# A nanobody against an MmcQ/YjbR family protein

Let's begin with a phenylalanine. It sat in a loop of our target, an MmcQ/YjbR family DNA-binding protein from Phenylobacterium, and in the starting model a nanobody gathered framework and CDR side chains around its ring.

The target: MATIDDVRRLALSLPETAEAPHFAKTSFRVSARIFATWADGQPLMLKLEPEDQANLVADDPARIAPVPGVWGRRGCTFIQLESLEPERLETLVRLAWAATAPKRLHKSLGRA

The starting nanobody: QVQLQESGGGLVQAGGSLRLSCAASGRTSSIDLMGWFRQAPGKEREFVAAIRWSGGITYDADSVKGRFAISRDNAKNTVYLQMNSLKPEDTAVYYCAASGLYFRGRYLRTKIYWGQGTQVTVSS

The predicted pose of the binder on its target:
Amino acid sequence: MATIDDVRRLALSLPETAEAPHFAKTSFRVSARIFATWADGQPLMLKLEPEDQANLVADDPARIAPVPGVWGRRGCTFIQLESLEPERLETLVRLAWAATAPKRLHKSLGRA
Amino acid sequence: QVQLQESGGGLVQAGGSLRLSCAASGRTSSIDLMGWFRQAPGKEREFVAAIRWSGGITYDADSVKGRFAISRDNAKNTVYLQMNSLKPEDTAVYYCAASGLYFRGRYLRTKIYWGQGTQVTVSS
Repeated sequence: MATIDDVRRLALSLPETAEAPHFAKTSFRVSARIFATWADGQPLMLKLEPEDQANLVADDPARIAPVPGVWGRRGCTFIQLESLEPERLETLVRLAWAATAPKRLHKSLGRA
Repeated sequence: QVQLQESGGGLVQAGGSLRLSCAASGRTSSIDLMGWFRQAPGKEREFVAAIRWSGGITYDADSVKGRFAISRDNAKNTVYLQMNSLKPEDTAVYYCAASGLYFRGRYLRTKIYWGQGTQVTVSS
């Protein structure tokens, strides 16, 4: 079972990645660019490459769905954390990070 | 642009109640959360309460749980903060705030809009 604390741990382990809480909401940013948001009582939102989003939604529609409208078409994706395996969560967080991170940082992640 | 107009502040005795209102105007379709922060003299601005604009989920700071209640009137684009059992330590300027996400190019950004503030003073 995955929680926002698992997301926090995974995201903050990535290069140039920080959490920026505000209001009753938080965001996770790489080089100041948002790749994830969350608020208590809501699903995690990840910004994914549209191709990754399409594949993930097709594979796991119960847990993974695009945000409605223009936001979803631009890659914003709701992730239901309940009953999600830790390895699955790690994969999703890394995909969202990579979709937003400057290319110079991809070498440190993609070779690992 | 989103404009926020607060009202309802004032002077009240300890144990009393006040209701703050905040009306939003302008491009309100971009609002994700609305709520309240407060700032007492010499202290940092702190979160008080918030409500999801769609769906109505509420969030409260521990310091006000059970005493303050946030609600909304969607027809008026207005949120309310009902403050009960007020204590002198609730004395502060209360700010309405609204937040939303927007794209700048391919990247997401946050935007927070602030009201002018309304003074709440709780006398002992």

That phenylalanine was the target's F23. Nearby, the binder's CDR3 reached across I34 and W71, among basic target residues such as K25, R29, R33 and R74. Numbering runs sequentially along each chain rather than by an antibody scheme.

The structures and outcomes were all computed, with nothing measured in a lab. A script chose the mutations, and each mutant was made from, and compared with, the best design so far, which I'll call the parent.

## R109Y

The R109Y mutant, built from the starting design, was predicted to be the stronger binder. In CDR3, R109 had only grazed the target's R33 and I34, whereas tyrosine packed against R33. An uncharged ring plausibly made a better neighbor for that arginine than another positive charge. The binder's R106 and Y107 lost hydrogen bonds, though R106 also moved away from the like charge of the target's K47. This mutant became the parent.

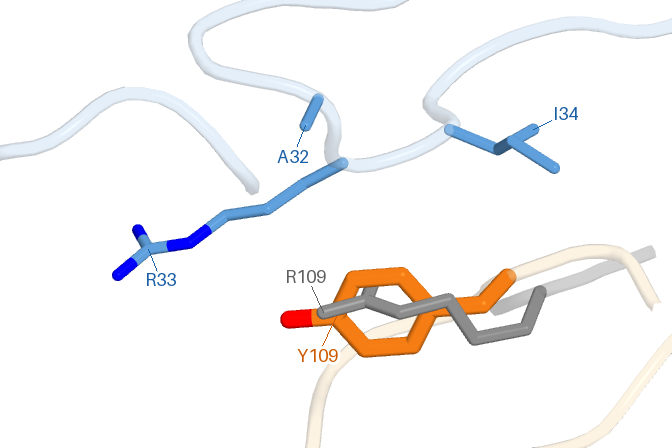
R109Y beside the target's A32, R33 and I34, with the old side chain gray, the new one orange and target residues blue. These views use one predicted model apiece and draw its polar contacts as dashes; the text counts only contacts that most of the models share.

## F103Y

For the F103Y mutant, predicted binding deteriorated. The phenylalanine in CDR3 had packed against the target's K47, W71 and R74, and tyrosine kept W71 and R74 but let go of K47. The binder's R106 also drifted back toward that lysine. Perhaps the added hydroxyl was awkward to accommodate without a hydrogen-bond partner. F103 stayed.

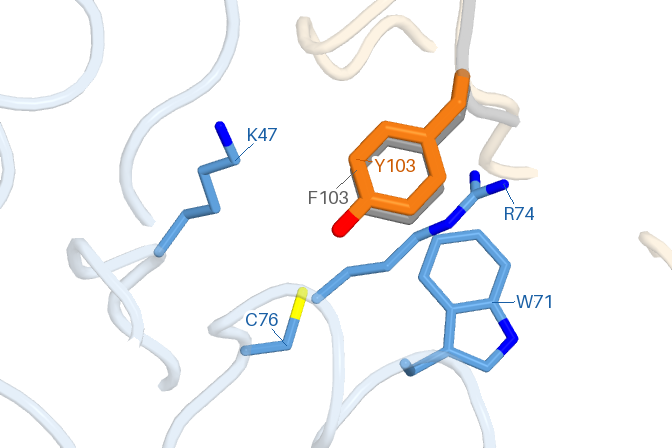
F103Y with the target's K47, W71, R74 and C76.

## L33G/L101K/G105R

With L33G/L101K/G105R introduced, computed affinity fell sharply, and no reliable pose emerged. In the parent, L33 of CDR1 had rested on the target's F23 and K25, L101 of CDR3 had rested on T37 and W71, and G105 had brushed R74. Losing two leucines while adding positive charges near a basic surface could have hurt in several ways, which this mutant could not separate. The parent stood.

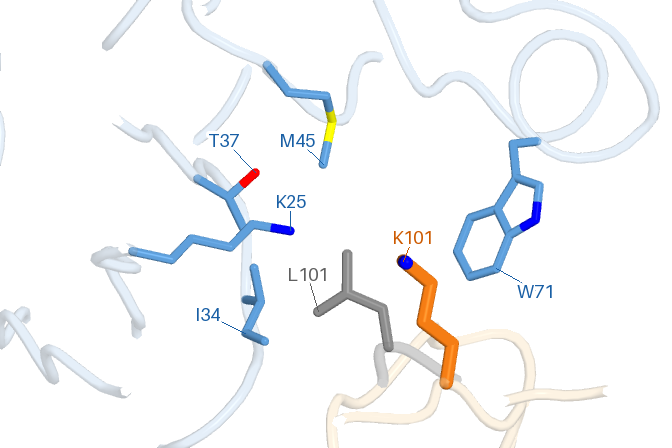
L101K laid onto the parent's pose, near the target's K25, I34, T37, M45 and W71.

## L108V

Within the binder, the L108V change greatly decreased predicted affinity. L108 in CDR3 had packed against the target's I34 and W71 while pairing with I34 backbone to backbone. With valine, the complex could not be modelled with confidence. Valine is hydrophobic too, but it is shorter and branches earlier, so it may have failed to fill the same space. Leucine was retained.

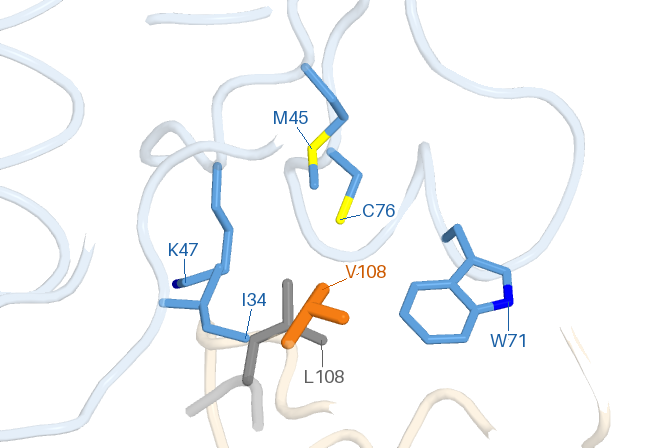
L108V placed in the parent's pose among the target's I34, M45, K47, W71 and C76.

## G105W/L108F/T110S

Basically, G105W/L108F/T110S pushed predicted binding far downward, leaving no trustworthy pose. Bulky rings replaced the glycine beside the target's R74 and the leucine against I34 and W71. Serine replaced a threonine that had packed on H22 and I34 and hydrogen-bonded to R29. Crowding was one possibility, but no single mutation could be blamed, and all three were dropped.

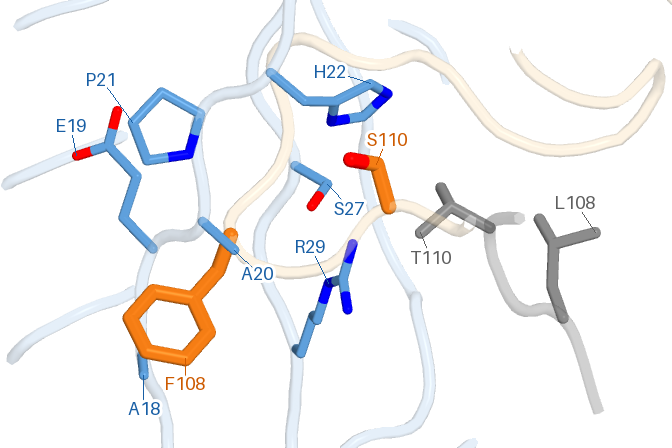
L108F and T110S laid onto the parent's pose, with target residues including A20, H22, S27 and R29.

## L101V

Here was the binder carrying L101V, which was predicted to underperform the parent by a wide margin. Leucine had reached the target's T37 and W71, and with valine there was no convincing pose to inspect. As at position 108, the length and shape of leucine seemed to matter beyond simply being greasy. L101 stayed.

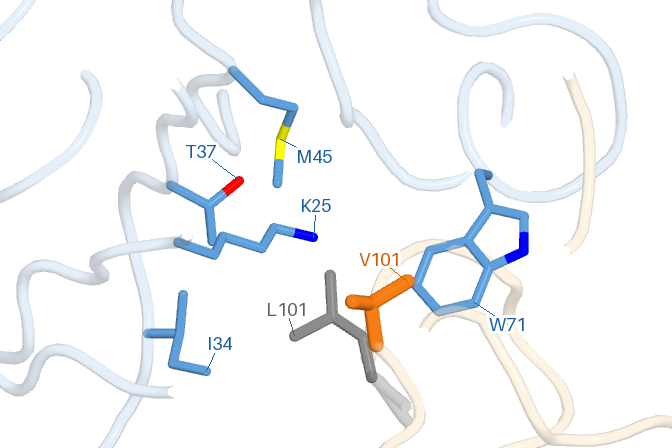
L101V overlaid on the parent's pose, near the target's K25, I34, T37, M45 and W71.

## T110E

The T110E mutant came out as the stronger binder in the prediction. Threonine had offered the target's R29 a hydrogen bond and packed on H22 and I34. Glutamate formed salt bridges with both K25 and R29, so the likely gain was a negative charge set between positive ones. The binder's S99 also picked up a hydrogen bond to K25, while L101 slipped off T37 and F103 off K47. This became the new parent.

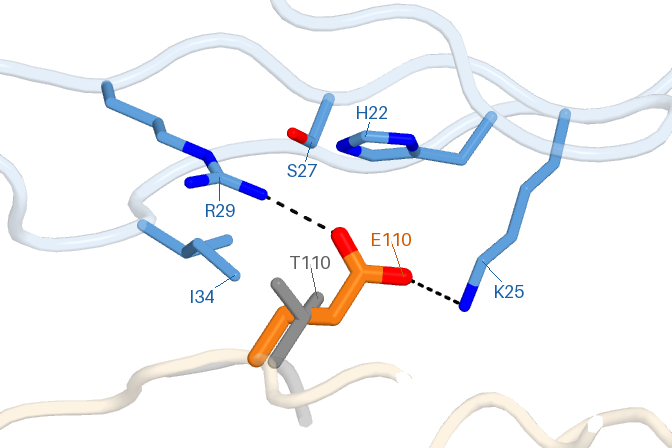
T110E among the target's H22, K25, S27, R29 and I34.

## R52D/G55S/S99L

For R52D/G55S/S99L, modelled binding improved. In CDR2, R52 had packed on the target's Q42, and aspartate hydrogen-bonded to it instead. Serine at 55 just reached Q42, where glycine had made no lasting contact. In CDR3, leucine at 99 traded serine's hydrogen bond to K25 for broader packing across H22, F23 and K25.

Elsewhere, the binder's Y59 gained a hydrogen bond to Q42, and E110 lost its salt bridge to K25. Fuller packing around F23 and less positive charge could both have helped, but the credit belonged to the set. All three mutations were carried forward.

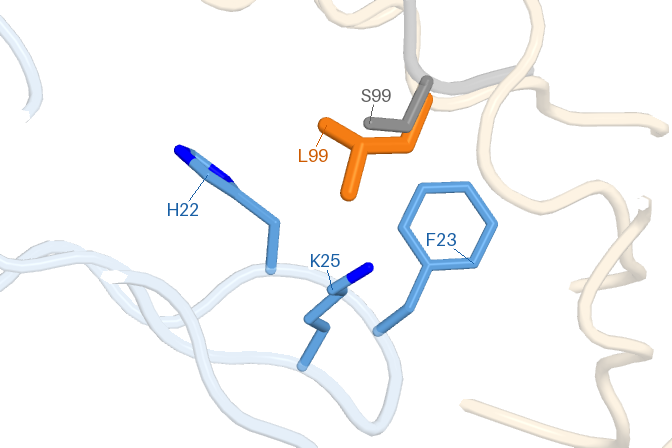
S99L beside the target's H22, F23 and K25.

## Y59T

With Y59T introduced, predicted affinity fell. This CDR2 tyrosine had packed on the target's A24 and D40 and hydrogen-bonded to Q42 and the D40 backbone. Threonine kept only A24. It had a hydroxyl, but apparently not the reach to deliver it to that loop. The parent kept Y59.

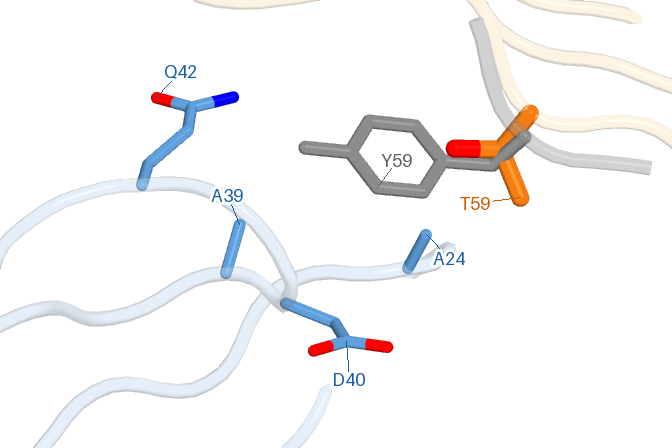
Y59T with the target's A24, A39, D40 and Q42.

## D52R

Changing the binder back at one position, D52R, decreased its computed affinity. The hydrogen bond to the target's Q42 disappeared, and arginine only skimmed K25, A39 and Q42. The binder's D32, L33 and I57 each lost packing, although E110 regained its salt bridge to K25. This isolated one member of the earlier trio and showed that aspartate contributed, perhaps through its hydrogen bond and by keeping positive charge away from K25. D52 remained.

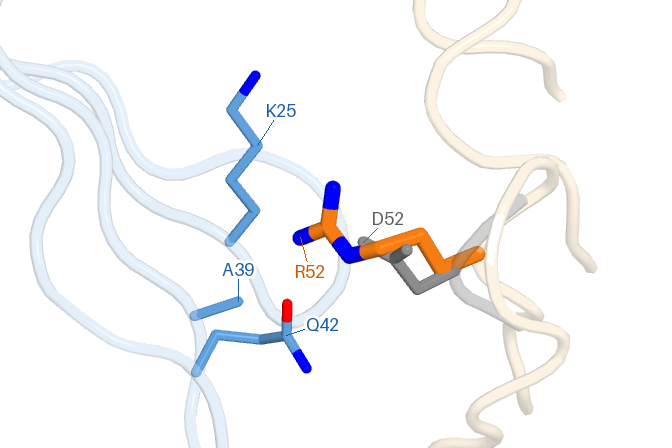
D52R near the target's K25, A39 and Q42.

## Y59F

Removing just a hydroxyl, with Y59F, pushed predicted binding downward. Phenylalanine packed on the target's A24 and A39, but the hydrogen bonds to Q42 and the D40 backbone were gone. Put that beside the threonine result, and the position seemed to need both the ring's length and the hydroxyl at its tip. Tyrosine stayed.

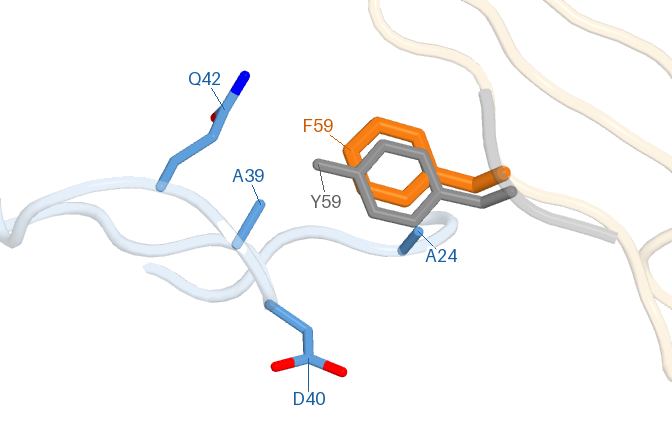
Y59F with the target's A24, A39, D40 and Q42.

## G35E/Y59K/Y109L

The binder carrying G35E/Y59K/Y109L fell far short of the parent in modelled binding. G35 in CDR1 had lightly touched the target's F23, and glutamate found no stable partner. Lysine at 59 packed on F23 and abandoned tyrosine's contacts with A24, D40 and Q42, while leucine at 109 still lay against R33. The binder's F37 lost F23, and D52 and I57 lost Q42. The disturbance thus spread across two target loops, with no one mutation isolated as its cause. None was kept.

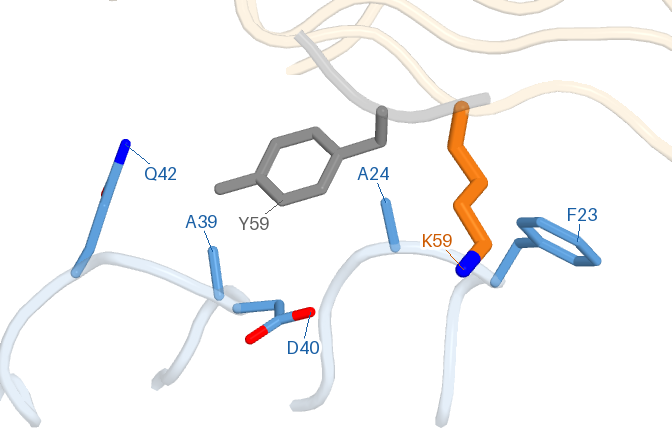
Y59K near the target's F23, A24, A39, D40 and Q42.

## A50W/L101W/E110H

The A50W/L101W/E110H mutant was predicted to be much the weaker binder, and it had no dependable pose. Tryptophans replaced a small CDR2 residue at the edge of the target's F23 and the leucine against W71. Histidine replaced a glutamate that by then hydrogen-bonded to H22 and S27, packed on H22 and I34, and formed a salt bridge with R29. Excess bulk, lost charge or both might have been responsible. The parent was unchanged.

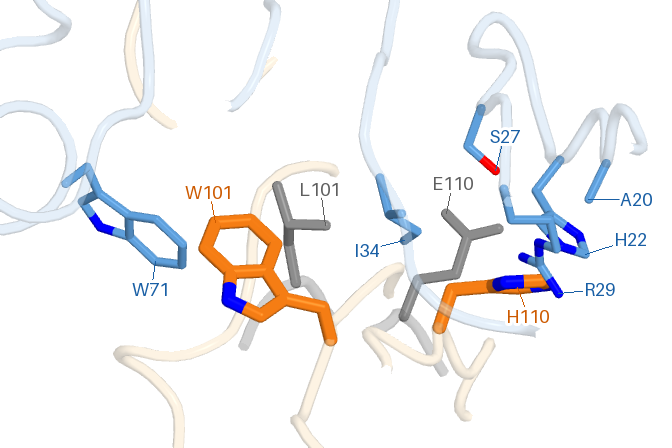
E110H and L101W laid onto the parent's pose, with the target's H22, S27, R29, I34 and W71.

## E110F

For E110F, expected binding worsened. Phenylalanine packed widely, against the target's H22, K25, S27, I34 and T37, but it could supply neither the salt bridge to R29 nor the hydrogen bonds to H22 and S27. Notice that touching more of the target did not compensate. This polar, basic spot evidently preferred a carboxylate, and E110 was retained.

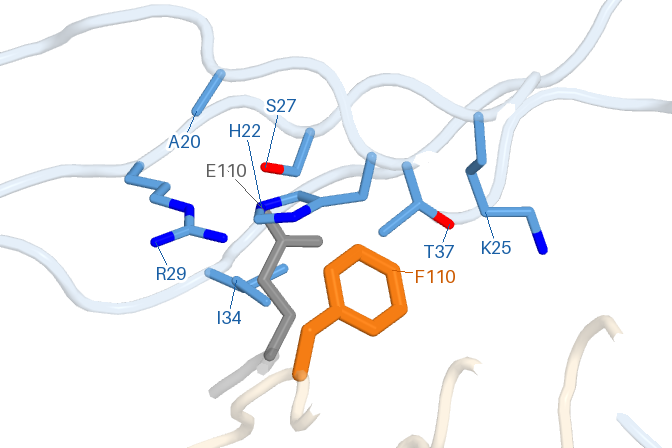
E110F among the target's H22, K25, S27, R29, I34 and T37.

## Y109F

With Y109F introduced, computed affinity held about steady. Both rings packed against the target's R33, so here, unlike at position 59, the hydroxyl seemed dispensable. That suggested the earlier gain at 109 had come from the ring, the removal of arginine's charge, or both. The parent kept its tyrosine.

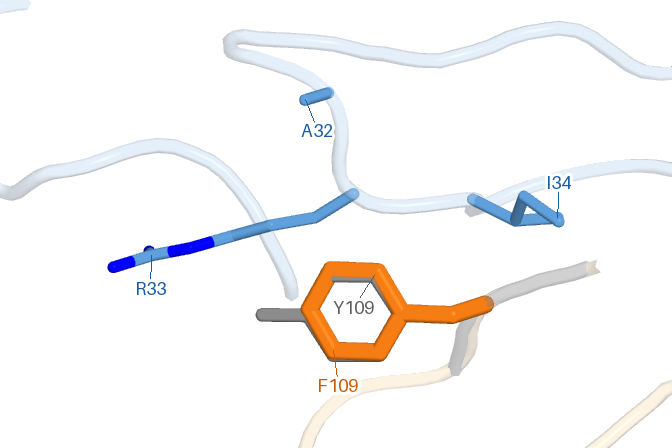
Y109F beside the target's A32, R33 and I34.

## D52R/G100V/E110T

Together, D52R/G100V/E110T greatly lowered the binder's predicted affinity. Arginine at 52 still hydrogen-bonded to the target's Q42, but it brought a like charge close to K25, and Y59 lost its own bond to Q42. Threonine at 110 kept I34 and hydrogen-bonded to R29, giving up the salt bridge and the contacts with H22 and S27. Position 100 in CDR3 made no persistent contact as either glycine or valine. Both reversions undid substitutions already favored, though valine's share of the loss remained unknown. The mutant was set aside.

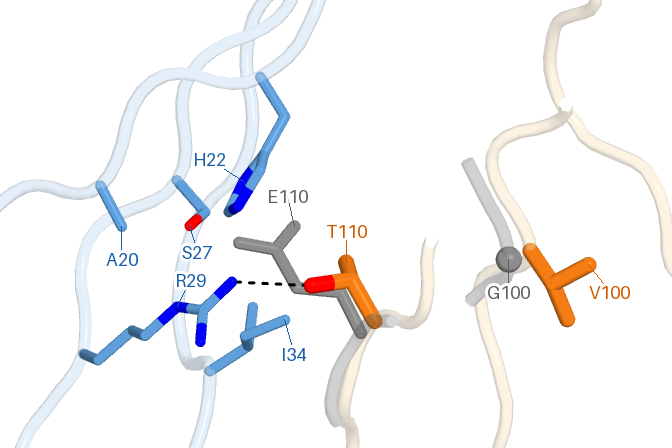
E110T and G100V, with the target's A20, H22, S27, R29 and I34.

## L108G

L108G drove predicted binding steeply downward, and the binder adopted a different pose. Leucine's packing on the target's I34 and W71 vanished, as did its backbone pairing with I34, and glycine paired with the backbone of E19 instead. Taken with the valine result, this suggested that the leucine side chain held this stretch of CDR3 in place. L108 stayed.

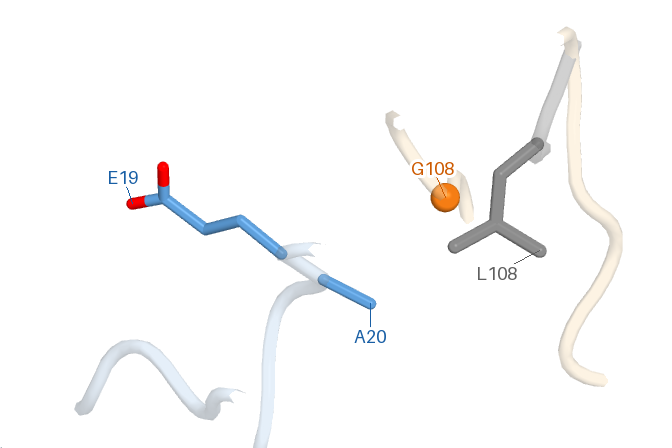
L108G near the target's E19 and A20, with the parent laid onto the mutant's pose.

## What this target wanted from a binder

The best design overall carried R52D/G55S/S99L/R109Y/T110E. It had a confidently modelled interface and was predicted to bind far better than the starting nanobody.

Its sequence: QVQLQESGGGLVQAGGSLRLSCAASGRTSSIDLMGWFRQAPGKEREFVAAIDWSSGITYDADSVKGRFAISRDNAKNTVYLQMNSLKPEDTAVYYCAALGLYFRGRYLYEKIYWGQGTQVTVSS

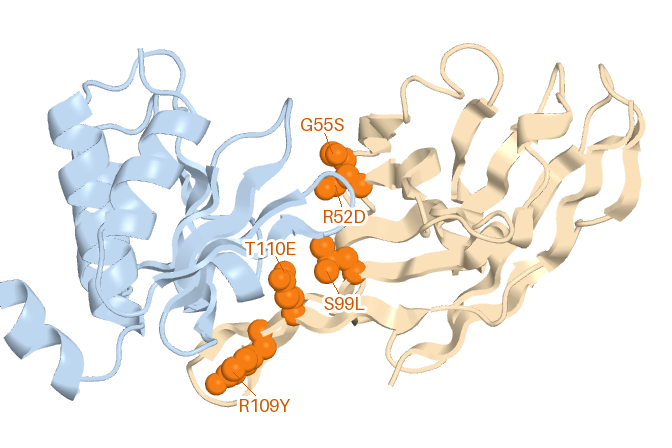
The whole final complex, with the target pale blue, the binder pale orange and side chains that differ from the start as orange spheres.

So, what did the predictions favor? Around the target's F23, the binder presented a hydrophobic cradle of L33, F37, F47, A97, L99 and I112, although none of these was tested alone. Against W71, the predictions favored leucine at both 101 and 108, with L108 also holding I34, and phenylalanine over tyrosine at 103.

The polar contacts were just as particular. Glutamate was favored at 110, facing the target's R29, H22 and S27. Aspartate was preferred to arginine at 52, beside Q42, and tyrosine was preferred at 59, where its hydroxyl could reach the D40 loop. At 109, either tyrosine or phenylalanine suited R33.

The predictions argued against shortening the leucines at 101 and 108, placing arginine at 52 or 109 near the target's own positive charges, and trading the hydrogen bonds at 59 or 110 for packing alone.